Minibinder mutations against an Isosphaeraceae response regulator receiver protein

Target, a response regulator receiver protein from Isosphaeraceae: MIATCSHTLLITADDPDARELLREILEPIGFRTWLAESGEQAIDIIRSTDIHLCLMEFHLPRLSGLEAARISRDIKADLPTILLTGEPDATLLRRALEARIYCVLPTPPTRDLVVYHVHRALRKVPPPRWNPSALPPPTDPPVPGSVTIPNGWRQP

Starting minibinder: MEEKKKKELIEKLEEIVEEAKEQGFDSDEAAKFALSKATELIYPLVENNPDLTEIYVEIMSYLWKVFKKLQKQ

Backbone model:
Amino acid sequence: MIATCSHTLLITADDPDARELLREILEPIGFRTWLAESGEQAIDIIRSTDIHLCLMEFHLPRLSGLEAARISRDIKADLPTILLTGEPDATLLRRALEARIYCVLPTPPTRDLVVYHVHRALRKVPPPRWNPSALPPPTDPPVPGSVTIPNGWRQP
Amino acid sequence: MEEKKKKELIEKLEEIVEEAKEQGFDSDEAAKFALSKATELIYPLVENNPDLTEIYVEIMSYLWKVFKKLQKQ
């Protein structure tokens, strides 16, 4: 009934296929996304745009995703960050917790894993600013007997 | 108090692994499911109790080692 405002997510990964994979998971379910290819670019976007959650790959050129997340938290203290990595060790896990990373996810992440943790991380984020023009088109419910759209994206 | 919380975390993680096995997940899916649920259950407890940090690191390091082992199979 009421027009909904979408949370805006920042996806940071060096590999354009990784950025596109995450965008293709998240935009169809109602999020706006910004893409960054480096930690420096992510920080610039966070300074200039109301970002509500970051998905950040650990391995980035020059500035690691963990260091970029620390700097981002200095800019916006309540910004949750999900860190993506393939092989964390105990040192990385300790540093991520100390930097208040919301969680660490394995790469490549499954769609369900990403969606689950994004929703969980956003539970304590204030509703986004009112901006109805930022809403993506809703996903129509499937027609019985002719479904080609993944059911996990439907509204009840 | 700290030891009681560690035992509770371990018991919850064991329940998660058993649920994944009962649902018939293959090894890779079960590992990702367990890692996801462990993060959900453990992080809020550690966030509110910073002296549980080393328990978090031990448990998550263990789960990542299990994840890597299952991927090699």
């Amino acid at each position: 009934m009421i027009a909904t405002c979408s949370h805006t997510l920042l996806i940071t990964a060096d590999d354009p296929d990784a950025r596109e994979l995450l965008r293709e998971i998240l935009e169809p379910i109602g999020f706006r996304t910004w893409l960054a290819e480096s930690g420096e670019q992510a920080i610039d976007i966070i300074r200039s745009t109301d970002i509500h959650l970051c998905l950040m790959e650990f391995h980035l050129p020059r500035l690691s995703g963990l260091e970029a997340a620390r700097i981002s938290r200095d800019i916006k203290a309540d910004l949750p960050t999900i860190l993506l990595t393939g092989e964390p060790d105990a040192t990385l896990l300790r540093r991520a917790l100390e930097a208040r990373i919301y969680c660490v996810l394995p790469t490549p992440p499954t769609r369900d894993l990403v969606v689950y943790h994004v929703h969980r991380a956003l539970r304590k984020v204030p509703p986004p600013r009112w901006n109805p023009s930022a809403l993506p088109p809703p996903t129509d419910p499937p027609v019985p007997g002719s479904v080609t759209i993944p059911n996990g994206w439907r509204q009840p | 108090m700290e030891e009681k919380k560690k035992k509770e975390l371990i018991e919850k993680l064991e329940e998660i692994v058993e649920e994944a096995k009962e649902q018939g997940f293959d090894s890779d899916e079960a590992a990702k499911f367990a890692l996801s649920k462990a993060t959900e259950l453990i992080y809020p407890l550690v966030e509110n109790n910073p002296d549980l940090t080393e328990i978090y690191v031990e448990i998550m390091s263990y789960l990542w080692k299990v994840f890597k082992k299952l991927q090699k199979q």

All structures and binding changes were predicted by computer, and none was measured in the lab.

Design 1. T53->I replaced a threonine in binder helix 3 that rested against target L97. The variant was predicted to associate less readily than the parent sequence (the best design so far) and was dropped. It could not be placed reliably on the target, so the contacts did not explain why a more hydrophobic residue fared worse beside a leucine.

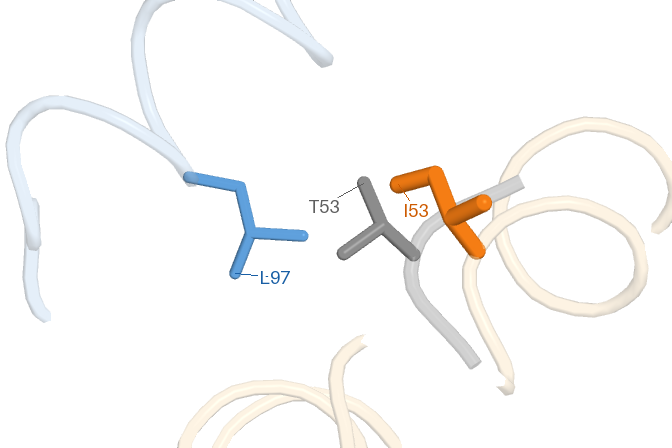
T53->I laid onto the earlier design's pose, with the old side chain in gray, the new one in orange and target L97 in blue. Throughout, dashed lines are the polar contacts of just the one model drawn; the text counts only contacts that most of the models share.

Design 2. K68->M removed the charge from a helix 3 lysine that grazed target E87. The mutation was detrimental to predicted binding and was not kept. No dependable complex emerged, but the lysine may have offered a loose attraction to the glutamate that methionine could not.

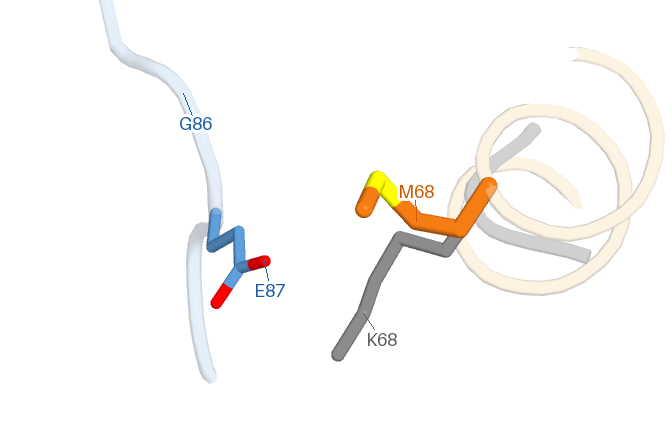
K68->M with target G86 and E87.

Design 3. S61->M lengthened a helix 3 residue that had only marginal contact with target A90 and L93. In predicted binding the variant roughly matched the parent sequence, which stayed unchanged. The methionine lay against target D89, A90 and L93, and binder S36 gained packing with target H117, but binder M60 lost target L93. The gains and the loss may have cancelled.

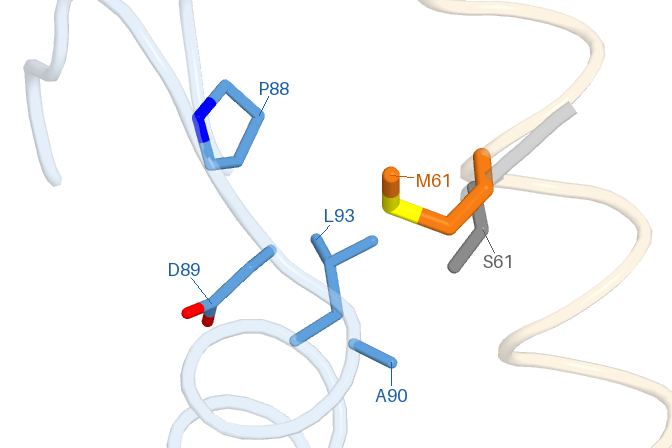
S61->M with target P88, D89, A90 and L93.

Design 4. V57->E put an acid in place of a helix 3 valine that touched target A90 and R94. The modelled interaction benefited, and the mutation was carried forward. The glutamate lay along R94, and the binder shifted on the target. Binder E29 took over target T110 from binder K32, which moved to target P106, and binder F33 reached target L113. Meanwhile binder T53 left target L97, and binder E54 lost its salt bridge to R94. An acid probably suited the arginine better than valine had, though the new helix 2 contacts may also have contributed.

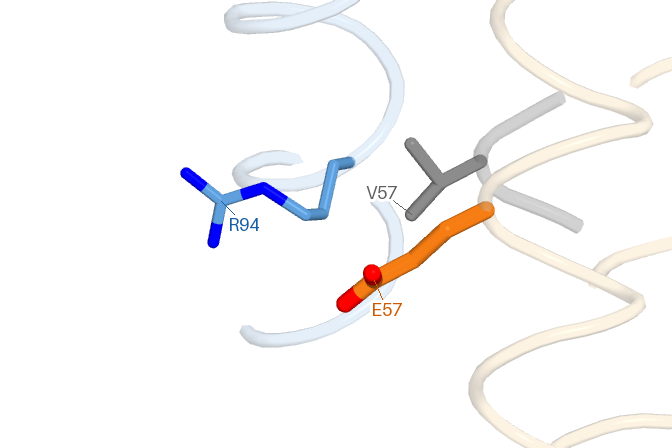
V57->E with target R94, the old binder laid onto the new pose.

Design 5. F67->Y added a hydroxyl to a helix 3 ring that sat against target P88 and P106. Predicted affinity declined sharply from the parent sequence, and F67 was retained. The variant had no well-defined binding position. Aromatic rings pack well against prolines, but this nonpolar site may have lacked the room or a hydrogen-bond partner for the hydroxyl.

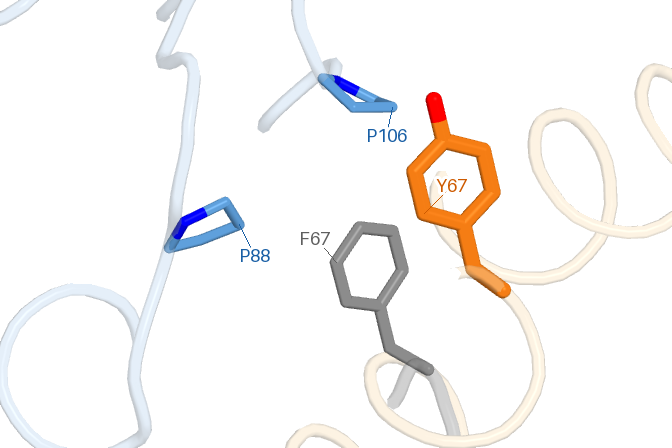
F67->Y with target P88 and P106.

Design 6. V46->T exchanged a methyl for a hydroxyl on a helix 2 residue in contact with target L97. Computed affinity fell steeply, and the mutation was discarded. The complex was too uncertain to yield contacts. Since the two side chains are similar in shape, placing a polar group against the leucine was the likely cost.

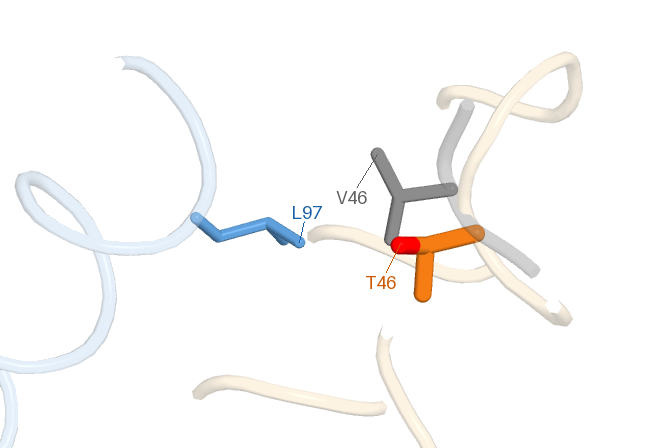
V46->T with target L97.

Design 7. L35->A shortened a helix 2 leucine that spanned target P88, L93 and P106. The variant was expected to associate far less readily than the parent sequence, so L35 stayed. No trustworthy placement was found. Alanine was presumably too small to fill the space among these nonpolar residues.

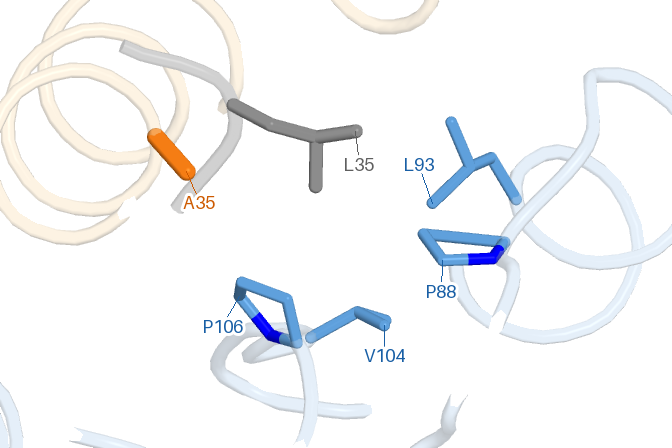
L35->A with target P88, L93, V104 and P106.

Design 8. F67->L substituted an aliphatic side chain for the binder ring lying on target P88 and P106. This was strongly detrimental to predicted binding and was not adopted. The model could not settle on a bound arrangement. Taken with the tyrosine result, this suggested that the prolines favored a flat, wholly nonpolar ring, and that hydrophobicity alone was not enough.

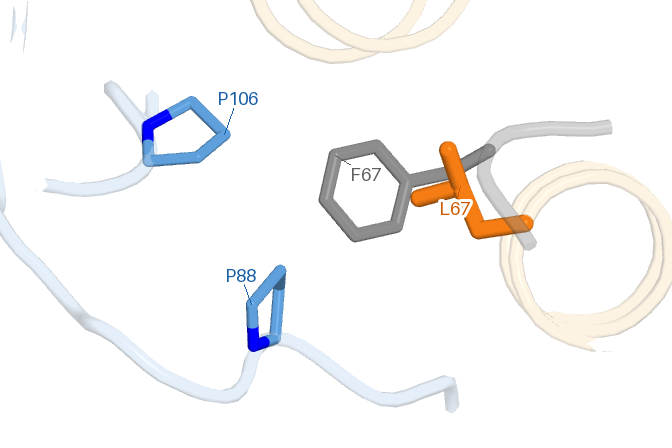
F67->L laid onto the earlier design's pose, with target P88 and P106.

Design 9. F33->V removed the helix 2 ring that had met target L113 since the binder shifted. In predicted binding the variant underperformed the parent sequence by a wide margin and was set aside. Its position on the target was uncertain. Valine may have been too short to reach the leucine, and its beta-branched shape is also less favorable in a helix.

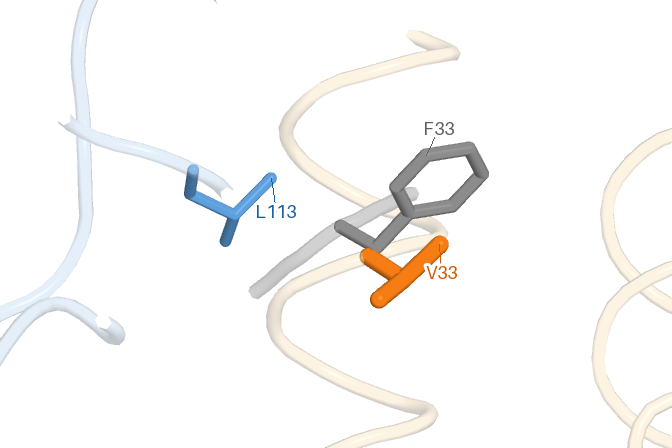
F33->V with target L113.

Design 10. T39->D introduced a charge in helix 2, where threonine had nestled against target strand residues C103 and V104 and hydrogen-bonded to the V104 backbone. The modelled interaction suffered badly, and T39 was kept. No reliable contacts could be assigned. Aspartate lacks both the hydroxyl donor and the methyl of threonine, and burying its charge against the strand was probably costly.

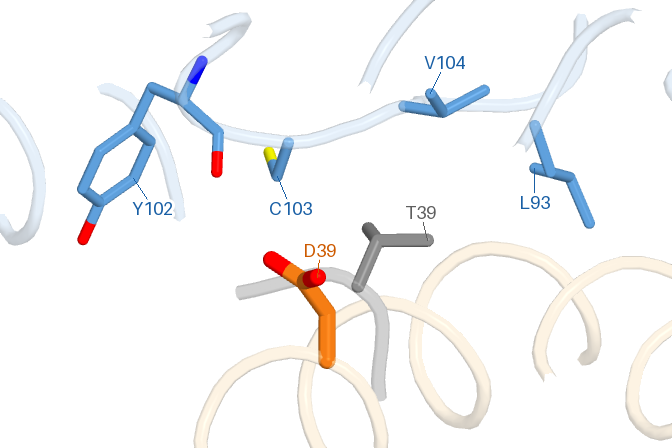
T39->D laid onto the earlier design's pose, with target L93, Y102, C103 and V104.

Design 11. V46->G deleted the helix 2 side chain that leaned on target L97. Predicted affinity probably declined, and the parent sequence stood. Glycine made no consistent target contact; binder Y56 picked up L97, while binder F33 lost target L113. As with threonine, giving up valine's nonpolar contact seemed unfavorable, although here Y56 may have partly compensated.

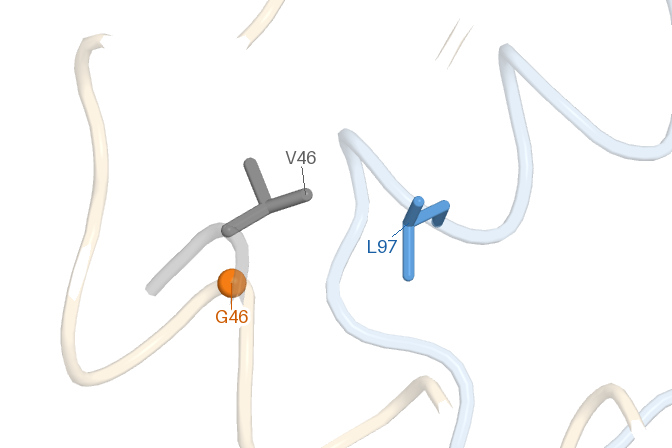
V46->G with target L97.

Design 12. E40->F replaced a helix 2 glutamate that lay against target Y102 and R120, hydrogen-bonding to the first and forming a salt bridge with the second. Computed affinity dropped far below that of the parent sequence, and E40 remained. The variant gave no credible bound structure. Phenylalanine could make neither polar interaction, and its bulk probably fitted poorly in this basic patch.

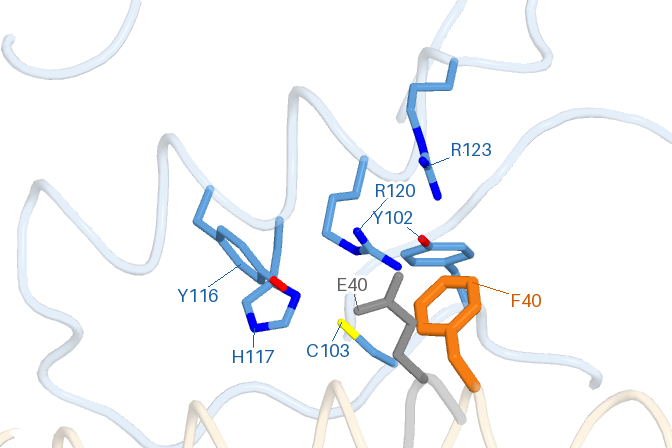
E40->F laid onto the earlier design's pose, with target Y102, C103, Y116, H117, R120 and R123.

Design 13. Q71->R changed a glutamine near the binder's C terminus that had no persistent target contact. The variant was predicted to associate more readily and became the parent sequence, now V57->E/Q71->R. The arginine only brushed target Q155. Binder Y56 settled against target R94 and L97, while binder E57 lost its packing with R94. The arginine's faint contact did not explain the gain, which may have been indirect.

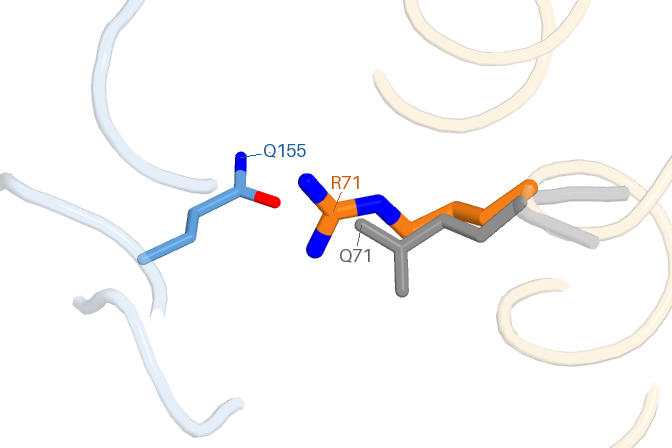
Q71->R with target Q155.

Design 14. W64->M put a slimmer side chain in place of a helix 3 tryptophan that covered target P88, D89 and A90. The mutation was beneficial for predicted binding and joined the parent sequence. Methionine kept those contacts and also reached target L93. Its flexible chain probably followed this junction of loop and helix more closely than the rigid indole had.

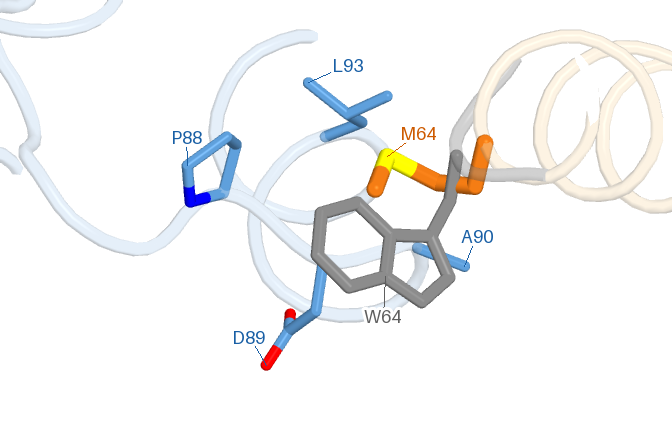
W64->M with target P88, D89, A90 and L93.

Design 15. Y43->D replaced a helix 2 tyrosine lodged among target A96, L97, I101, C103 and V104, with a hydrogen bond to the backbone of target L93. In predicted binding the variant greatly underperformed the parent sequence and was rejected. It could not be positioned with any certainty. A short, charged side chain likely left this hydrophobic pocket unfilled and the hydrogen bond unmade.

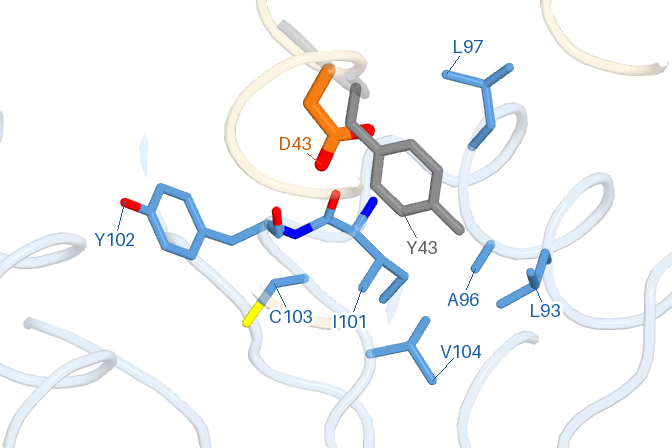
Y43->D laid onto the earlier design's pose, with target L93, A96, L97, I101, Y102, C103 and V104.

Design 16. S36->V changed a helix 2 serine that touched target L105 and H117 and hydrogen-bonded to the histidine. The modelled interaction suffered greatly, and S36 was retained. Valine touched the same residues plus target C103, V104 and L113, but the hydrogen bond was gone and binder F33 lost its contact with L113. The wider packing apparently did not make up for these losses.

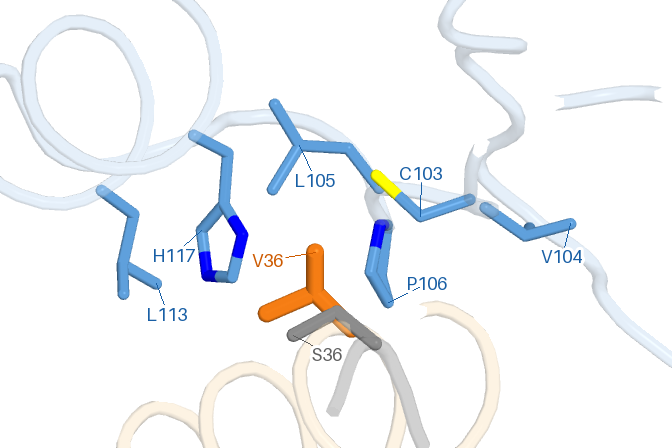
S36->V with target C103, V104, L105, P106, L113 and H117.

The best overall was design 14, carrying V57->E/W64->M/Q71->R, which was predicted to bind far better than the starting minibinder and had a confidently modelled interface.

Final sequence: MEEKKKKELIEKLEEIVEEAKEQGFDSDEAAKFALSKATELIYPLVENNPDLTEIYEEIMSYLMKVFKKLRKQ

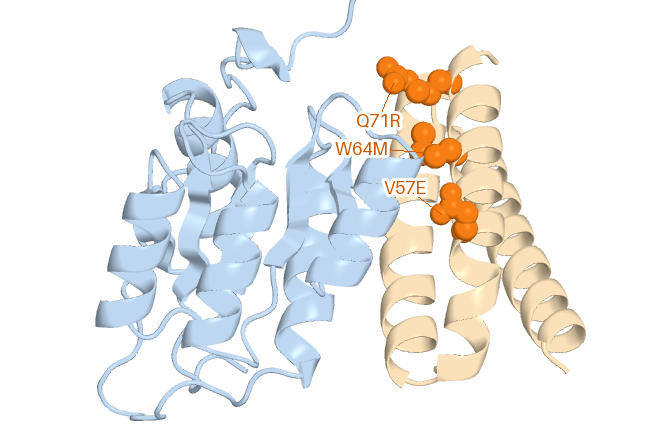
The whole final complex, with the target in pale blue, the binder in pale orange and the V57->E/W64->M/Q71->R side chains as orange spheres.

The predictions favored a binder whose helix 2 combined nonpolar packing with specific polar bonds. Binder L35 met target P88, L93 and P106, binder F33 and V46 covered target L113 and L97 respectively, and binder Y43 filled the pocket around target A96 and I101. Small hydroxyl residues suited binder positions 36 and 39, bonding to target H117 and the V104 backbone, and an acid suited position 40, facing target Y102 and R120.

On binder helix 3, they favored phenylalanine at 67 against the target prolines, flexible methionine at 64, and glutamate at 57, which packed and formed a salt bridge with target R94 in the final model. Binder Y56 and M60 added packing on the target helix, and arginine at 71 was preferred for unclear reasons. The changes to avoid, as predicted, were shrinking the hydrophobic residues at 33, 35, 46 and 67, adding hydroxyls or charges against nonpolar target surface, and trading the hydrogen bonds at 36 and 40 for hydrophobic bulk.